# Shaping a minibinder against an MmcQ/YjbR family protein

The target is an MmcQ/YjbR family DNA-binding protein from Alphaproteobacteria, possibly a single domain of it.

Target sequence: MPKLSVKQAEQRLIKFALTYPEAVLDHPWGHDAAKVKGKMFATFGGEANPKGEFSLTVKLPISAEMALTLPWVEQTDYGLGKAGWVTARLKSGDDFDLETMKGWIDQSYRAVAPKTLVKSLDPGTVR

The site spans two helical stretches and their adjoining loops, from Pro61 to Trp72 and from Asp95 to Ala111. The binder has 72 residues and two helices.

Starting binder: EEKEISEPDVRLAMRAMRLFSRDINRRIRNLIKDKKSSGEERLREADSIERALKQHGKASIRFLRFVRKYLQ

Co-folded model of the target and the binder:
């Protein structure tokens, strides 16, 4: 597969996040925040990041410890201390794939969104 | 929380394990081929790789606990 630029990857992931039920995009202070019912589930650095870098902050109640083994993933630290919040910070050359990042967005949505919306996803199957 | 483990969650963890393995392999190859760094710098990288492997082992054991619940 051809390697996407970090900016192209960011845009693809924003579009993916916005396919989720009642997902809306907000632009706090140069970030691109995907929200559901007023709560962020996927926050991208957007224009707040240096050129050539992208960041994605998600809640991973299941995957956080494994994700943190990757060199471009760190625990999110804004005084929240909430279990499962991590930030991926990516630059050109970092080894990542979109399917993993999409899976993280899916897990985050399911952790953040109201249970009724989560139950509406893929009726009869999981994800 | 544990009751919400799914097959896609298991596959997602395995994808992350694959990325980790590729990163470690790359770091080890680079360490062997490095002709410019000092011995101290190379030893620090080896220590960093060791710490990453220990962290990954811990995460992998906890992942297995999720797999066991999925198999119920």

All structures and outcomes here are computed, with no laboratory measurement of binding behind them. Each variant is built on the template, the best design so far, and compared with it.

## Phenylalanine 20 to glutamine, arginine 26 to phenylalanine

On the binder's first helix, Phe20 rests against target Thr69, while Arg26 has no consistent target partner. Is this variant predicted to bind more tightly or more loosely than the template?

Far more loosely, with no reliable placement on the target. Lost nonpolar packing at position 20 may contribute, but either change could be responsible.

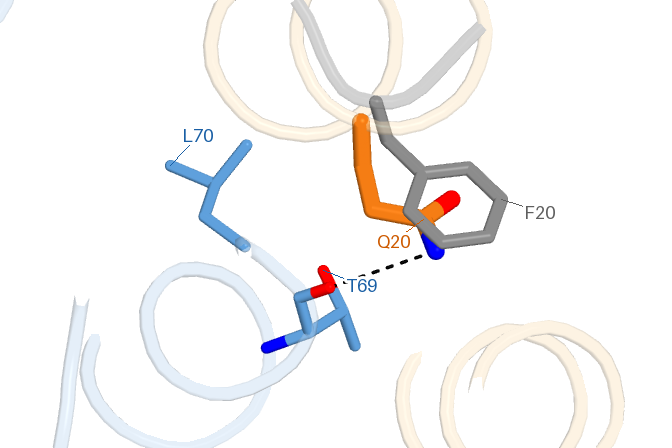
Phenylalanine 20 to glutamine, with the old side chain gray, the new one orange, and target Thr69 and Leu70 blue. In every panel, a dashed line is a polar contact in that particular model; the text follows the consensus of the predictions, so the two can differ.

## Alanine 59 to tyrosine

Ala59, on the binder's second helix, lies against target Glu65 and Met66. Could tyrosine cost the binder some grip?

Yes, the predicted grip loosens, and the complex becomes uncertain. A large ring probably cannot fit where a methyl group sits.

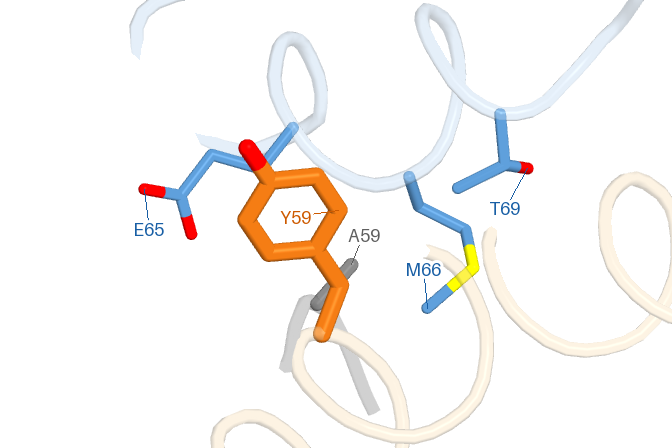
Alanine 59 to tyrosine, beside target Glu65, Met66 and Thr69.

## Leucine 12 to phenylalanine, phenylalanine 63 to leucine

The binder's first-helix Leu12 nestles against target Thr100, Gly103 and Trp104, and its second-helix Phe63 grazes target Met66. If this variant were made, would it lose grip?

Yes, its grip is expected to loosen, and no dependable binding arrangement emerges. Phenylalanine may crowd the space that leucine fills at position 12, though the two changes are not separated.

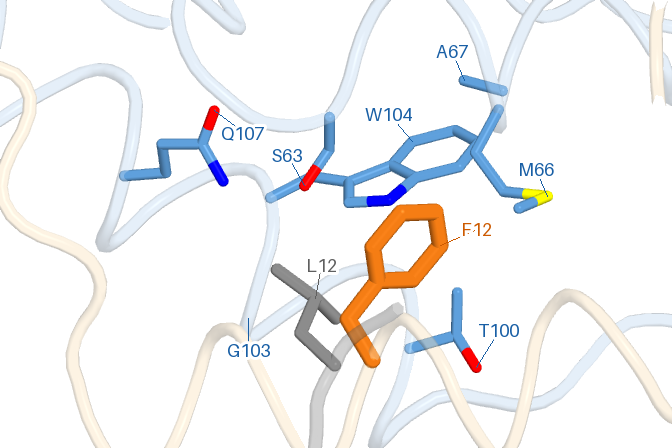
Leucine 12 to phenylalanine, near target Thr100, Gly103 and Trp104.

## Arginine 22 to leucine

Binder Arg22, on the first helix, forms a salt bridge with target Asp95. Does leucine make a tighter or a looser binder?

A far looser one in the prediction, with no clear docking position. Leucine cannot pair with aspartate and may be poorly suited to this polar spot.

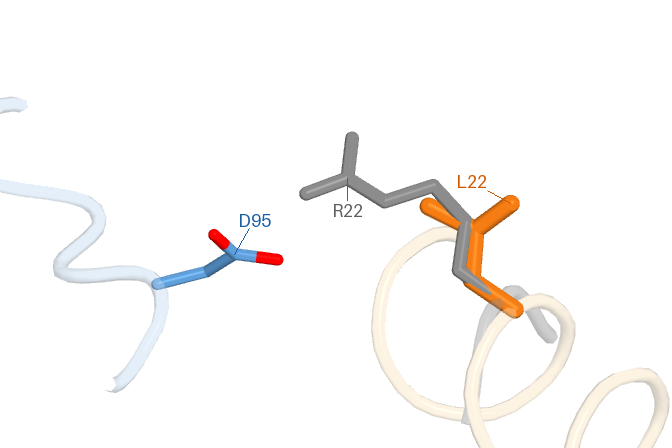
Arginine 22 to leucine, beside target Asp95.

## Glutamate 4 to tryptophan

Glu4, in the binder's opening loop, only brushes target Ile62. Could tryptophan weaken the hold?

No, the modelled hold stays about the same. Trp4 finds no lasting partner, although binder Phe63 now meets target Ile62. Bulk probably adds little without a surface to settle on, and the change is not kept.

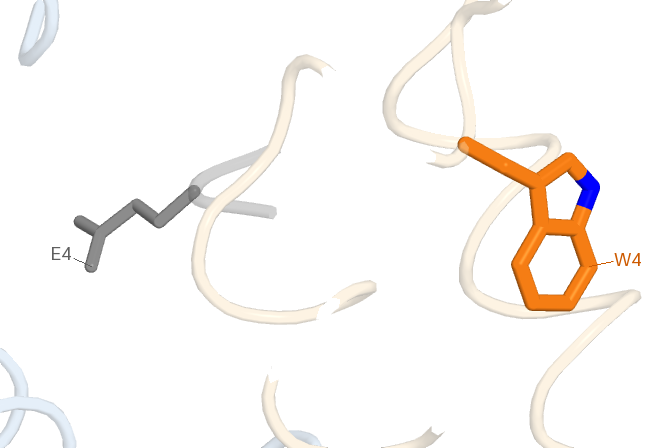
Glutamate 4 to tryptophan, with the old binder laid onto the new pose and no target residue near enough to draw.

## Aspartate 9 to glycine, histidine 56 to valine

The binder's first-helix Asp9 lightly touches target Ile62 and Gln107, and its second-helix His56 leans on target Thr69. Would this variant lose grip?

Yes, its predicted grip loosens greatly, leaving its placement unresolved. Glycine and valine both form helices relatively poorly, so either could unsettle the binding face.

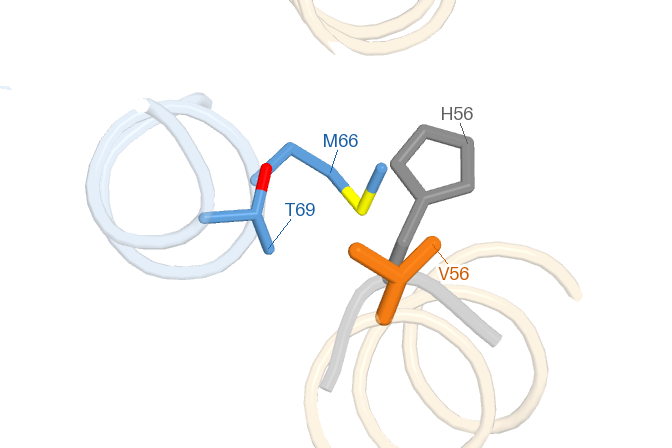
Histidine 56 to valine, beside target Met66 and Thr69.

## Leucine 19 to tyrosine

Leu19, on the binder's first helix, sits among target Leu70, Trp72, Asp95, Phe96 and Thr100. Is the tyrosine variant tighter or looser than the template?

Far looser, as computed, with no convincing complex. This largely nonpolar hollow probably cannot accommodate a longer, rigid side chain tipped with a hydroxyl.

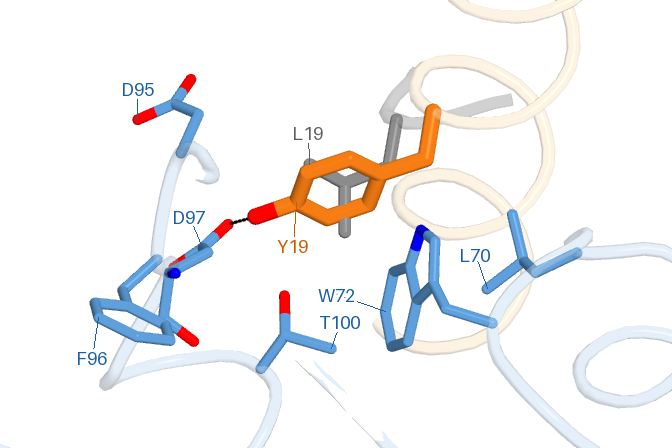
Leucine 19 to tyrosine, among target Leu70, Trp72, Phe96 and Thr100.

## Phenylalanine 20 to glutamine

Here binder Phe20, which lies against target Thr69, changes alone. Could glutamine cost some grip?

Yes, the predicted grip loosens and docking is uncertain, suggesting that a polar amide cannot replace the ring's packing. The loss is smaller than in the earlier pair, so arginine 26 to phenylalanine likely adds harm there.

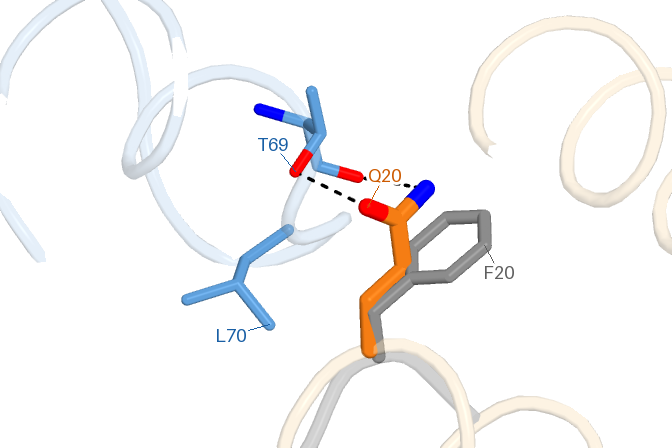
Phenylalanine 20 to glutamine, beside target Thr69 and Leu70.

## Arginine 15 to proline

Arg15, within the binder's first helix, lies along target Glu99. If the proline variant were made, would it lose grip?

Yes, a large loss is predicted, with no trustworthy placement. Proline lacks the backbone hydrogen that a helix needs and probably distorts the stretch carrying binder Leu12 and Leu19.

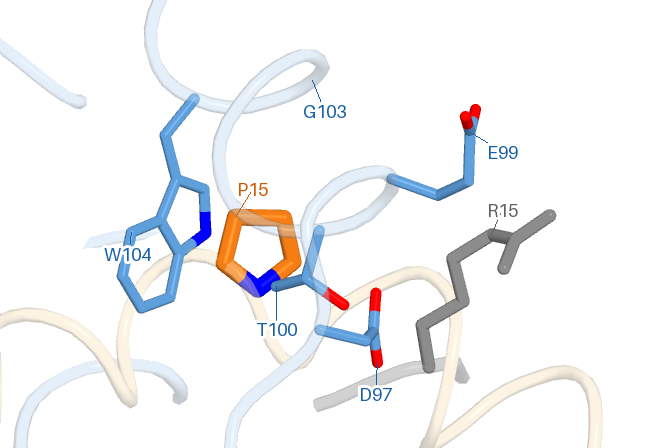
Arginine 15 to proline, with the variant laid onto the template's pose near target Asp97, Glu99 and Thr100.

## Alanine 16 to methionine

Ala16, on the binder's first helix, scarcely reaches target Met66 and Leu70. Does methionine give tighter or looser binding?

Tighter, by prediction, and this variant becomes the template. Met16 contacts target Met66, Ala67 and Trp104, probably filling nonpolar space that alanine leaves empty. Binder Ala13 and Phe63 also settle against target Met66. Meanwhile binder Leu19 loses target Asp95 and Phe96, and binder Arg22 loses its salt bridge, so that bridge appears dispensable here.

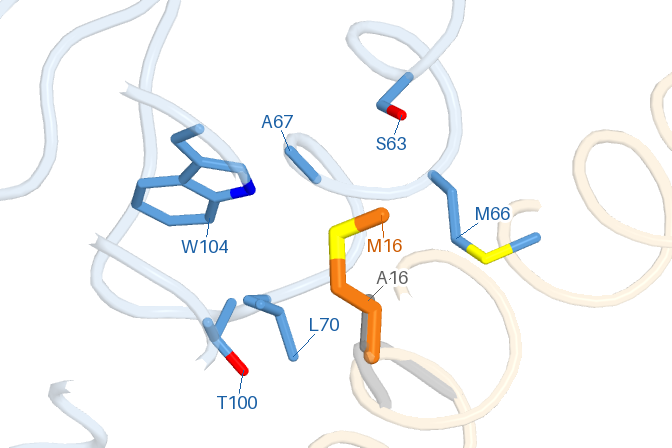
Alanine 16 to methionine, among target Met66, Ala67, Leu70 and Trp104.

## Phenylalanine 20 to isoleucine

Binder Phe20 still rests on target Thr69. Could isoleucine cost some grip?

Yes, the modelled grip loosens. Ile20 touches target Thr69 and Leu70, and binder Arg22 regains its bridge, but binder Arg15, His56 and Ala59 lose interactions with target Asp97, Thr69 and Glu65, respectively. Together with the glutamine result, this suggests that the ring's shape matters as well as its nonpolar character.

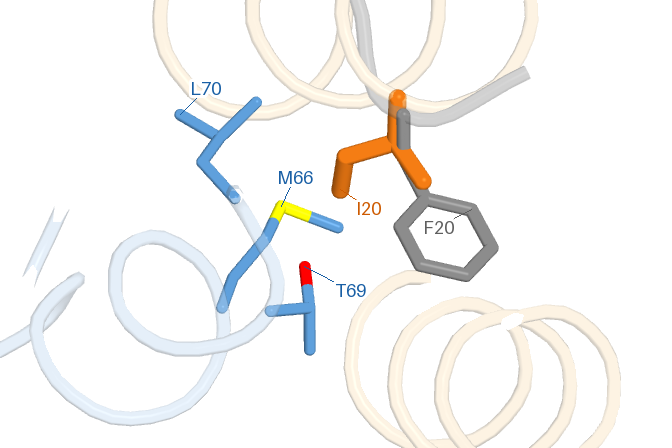
Phenylalanine 20 to isoleucine, beside target Met66, Thr69 and Leu70.

## Lysine 3 to arginine

Lys3, in the binder's opening loop, contacts target Ile62. Would the arginine variant lose grip?

No, its expected grip is about the same, and the template stays. Arg3 reaches target Ile62 and Arg110, where repulsion between positive charges may cancel the added packing.

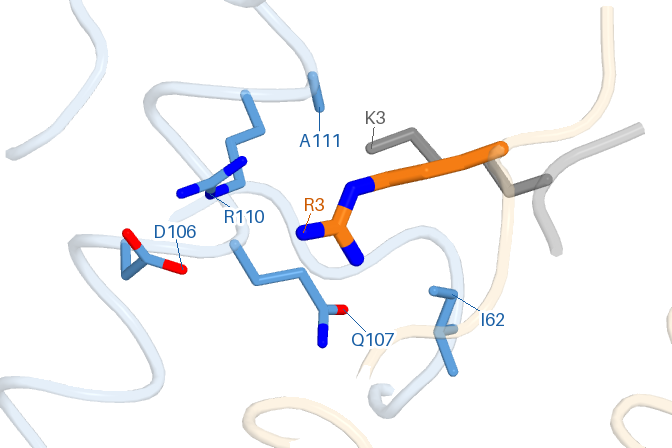
Lysine 3 to arginine, near target Ile62 and Arg110.

## Phenylalanine 66 to arginine

In the current template, second-helix Phe66 makes no consistent contact with the target. Is the arginine variant tighter or looser?

It is predicted to be tighter and becomes the template. Binder Arg66 lies against target Ile62 and hydrogen-bonds to the backbone of target Pro61, although binder Arg15 loses its bridge to target Asp97. A long side chain with a polar tip seems to suit this loop.

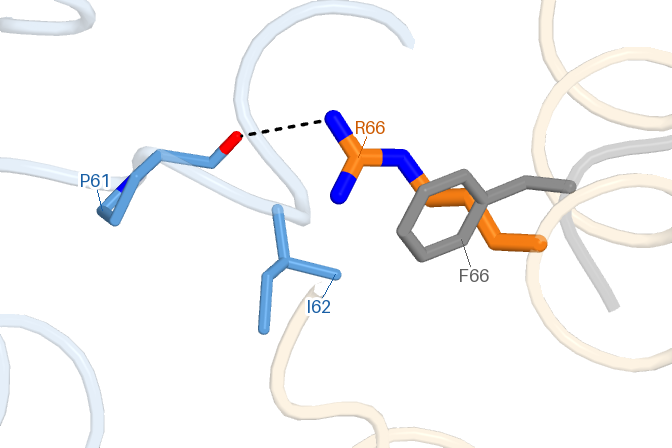
Phenylalanine 66 to arginine, beside target Pro61 and Ile62.

## Alanine 13 to aspartate, arginine 44 to glutamate

The binder's first-helix Ala13 touches target Met66, while its second-helix Arg44 has no regular target partner. Could these changes cost some grip?

No, the predicted grip tightens greatly, and both are carried forward. Asp13 keeps the Met66 contact and hydrogen-bonds to target Ser63. Binder Arg15 bonds with target Asp97 and Thr100, and binder Met16 reaches target Leu70. The serine bond is a plausible cause, but Glu44, though it makes no steady contact, could help through the binder's charge or stability.

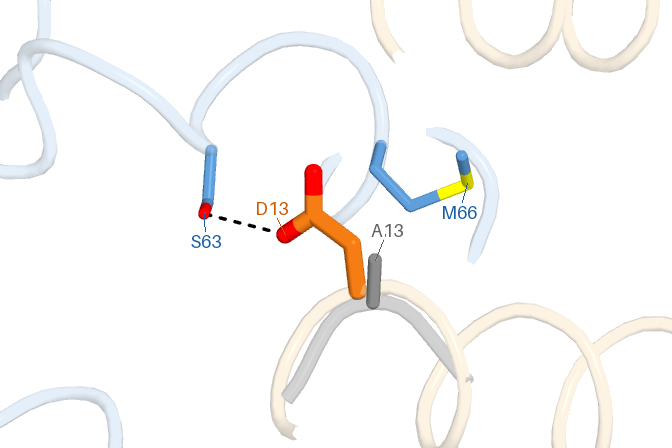
Alanine 13 to aspartate, beside target Ser63 and Met66.

## Arginine 15 to glutamate, phenylalanine 63 to leucine

Binder Arg15 pairs with target Asp97, lies along Glu99 and hydrogen-bonds to Thr100, while binder Phe63 skims target Met66. If made, would this variant lose grip?

Yes, its computed grip loosens. Glu15 puts negative charge near target Asp97, Leu63 has no lasting contact, and binder Met16 loses target Thr100. Repulsion is a likely reason, although neither change is tested alone.

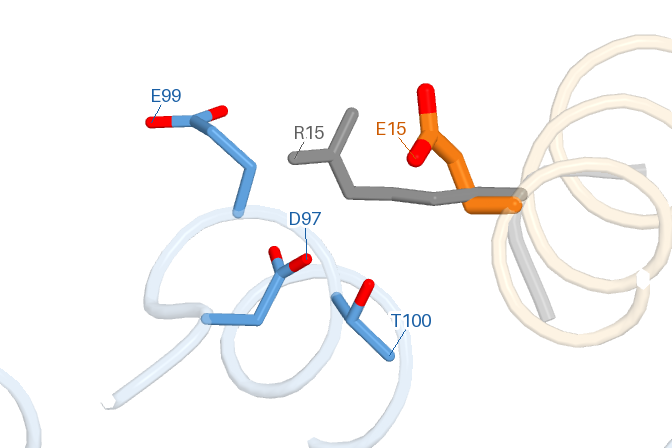
Arginine 15 to glutamate, beside target Asp97, Glu99 and Thr100.

## Serine 60 to methionine

Ser60, on the binder's second helix, just grazes target Met66. Is the methionine variant tighter or looser?

Neither; predicted affinity roughly matches the template, which is retained. Met60 also only grazes Met66, so its length apparently adds little. Elsewhere, binder Leu19 gains contact with target Asp95 and binder His56 bonds to target Thr69, while binder Arg15 loses its links to target Asp97 and Thr100.

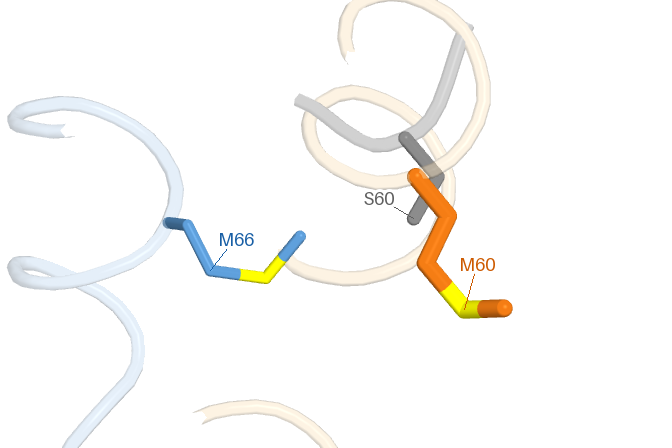
Serine 60 to methionine, beside target Met66.

## What this target wants from a binder

The best design combines alanine 13 to aspartate, alanine 16 to methionine, arginine 44 to glutamate and phenylalanine 66 to arginine. It is predicted to bind far better than the start, with a confidently modelled interface.

Final binder: EEKEISEPDVRLDMRMMRLFSRDINRRIRNLIKDKKSSGEERLEEADSIERALKQHGKASIRFLRRVRKYLQ

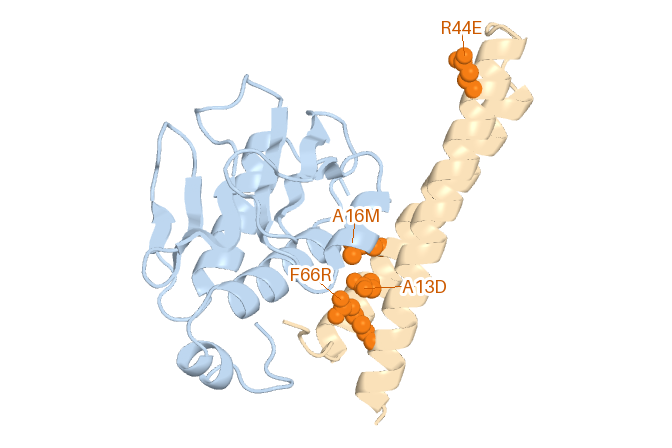
The final complex, with the target pale blue, the binder pale orange and the changed side chains as orange spheres.

The predictions favor a nonpolar first-helix face: Leu12, Met16 and Leu19 against the target's Met66, Leu70, Thr100 and Trp104, and an aromatic Phe20 on target Thr69. On the second helix, they favor a small residue at 59, with His56 beside target Thr69 and Arg62 paired with target Glu65.

Around this core, they favor matched polar groups: Arg15 near target Asp97, Arg66 by target Ile62, and probably Asp13 at target Ser63, whose benefit cannot be separated from that of binder Glu44.

They disfavor tyrosine at binder positions 19 and 59, glutamine or isoleucine at 20, leucine at 22, and proline or probably negative charge at 15. Larger side chains at 3, 4 and 60 bring no clear predicted gain, so added size seems useful only where the target offers space to fill.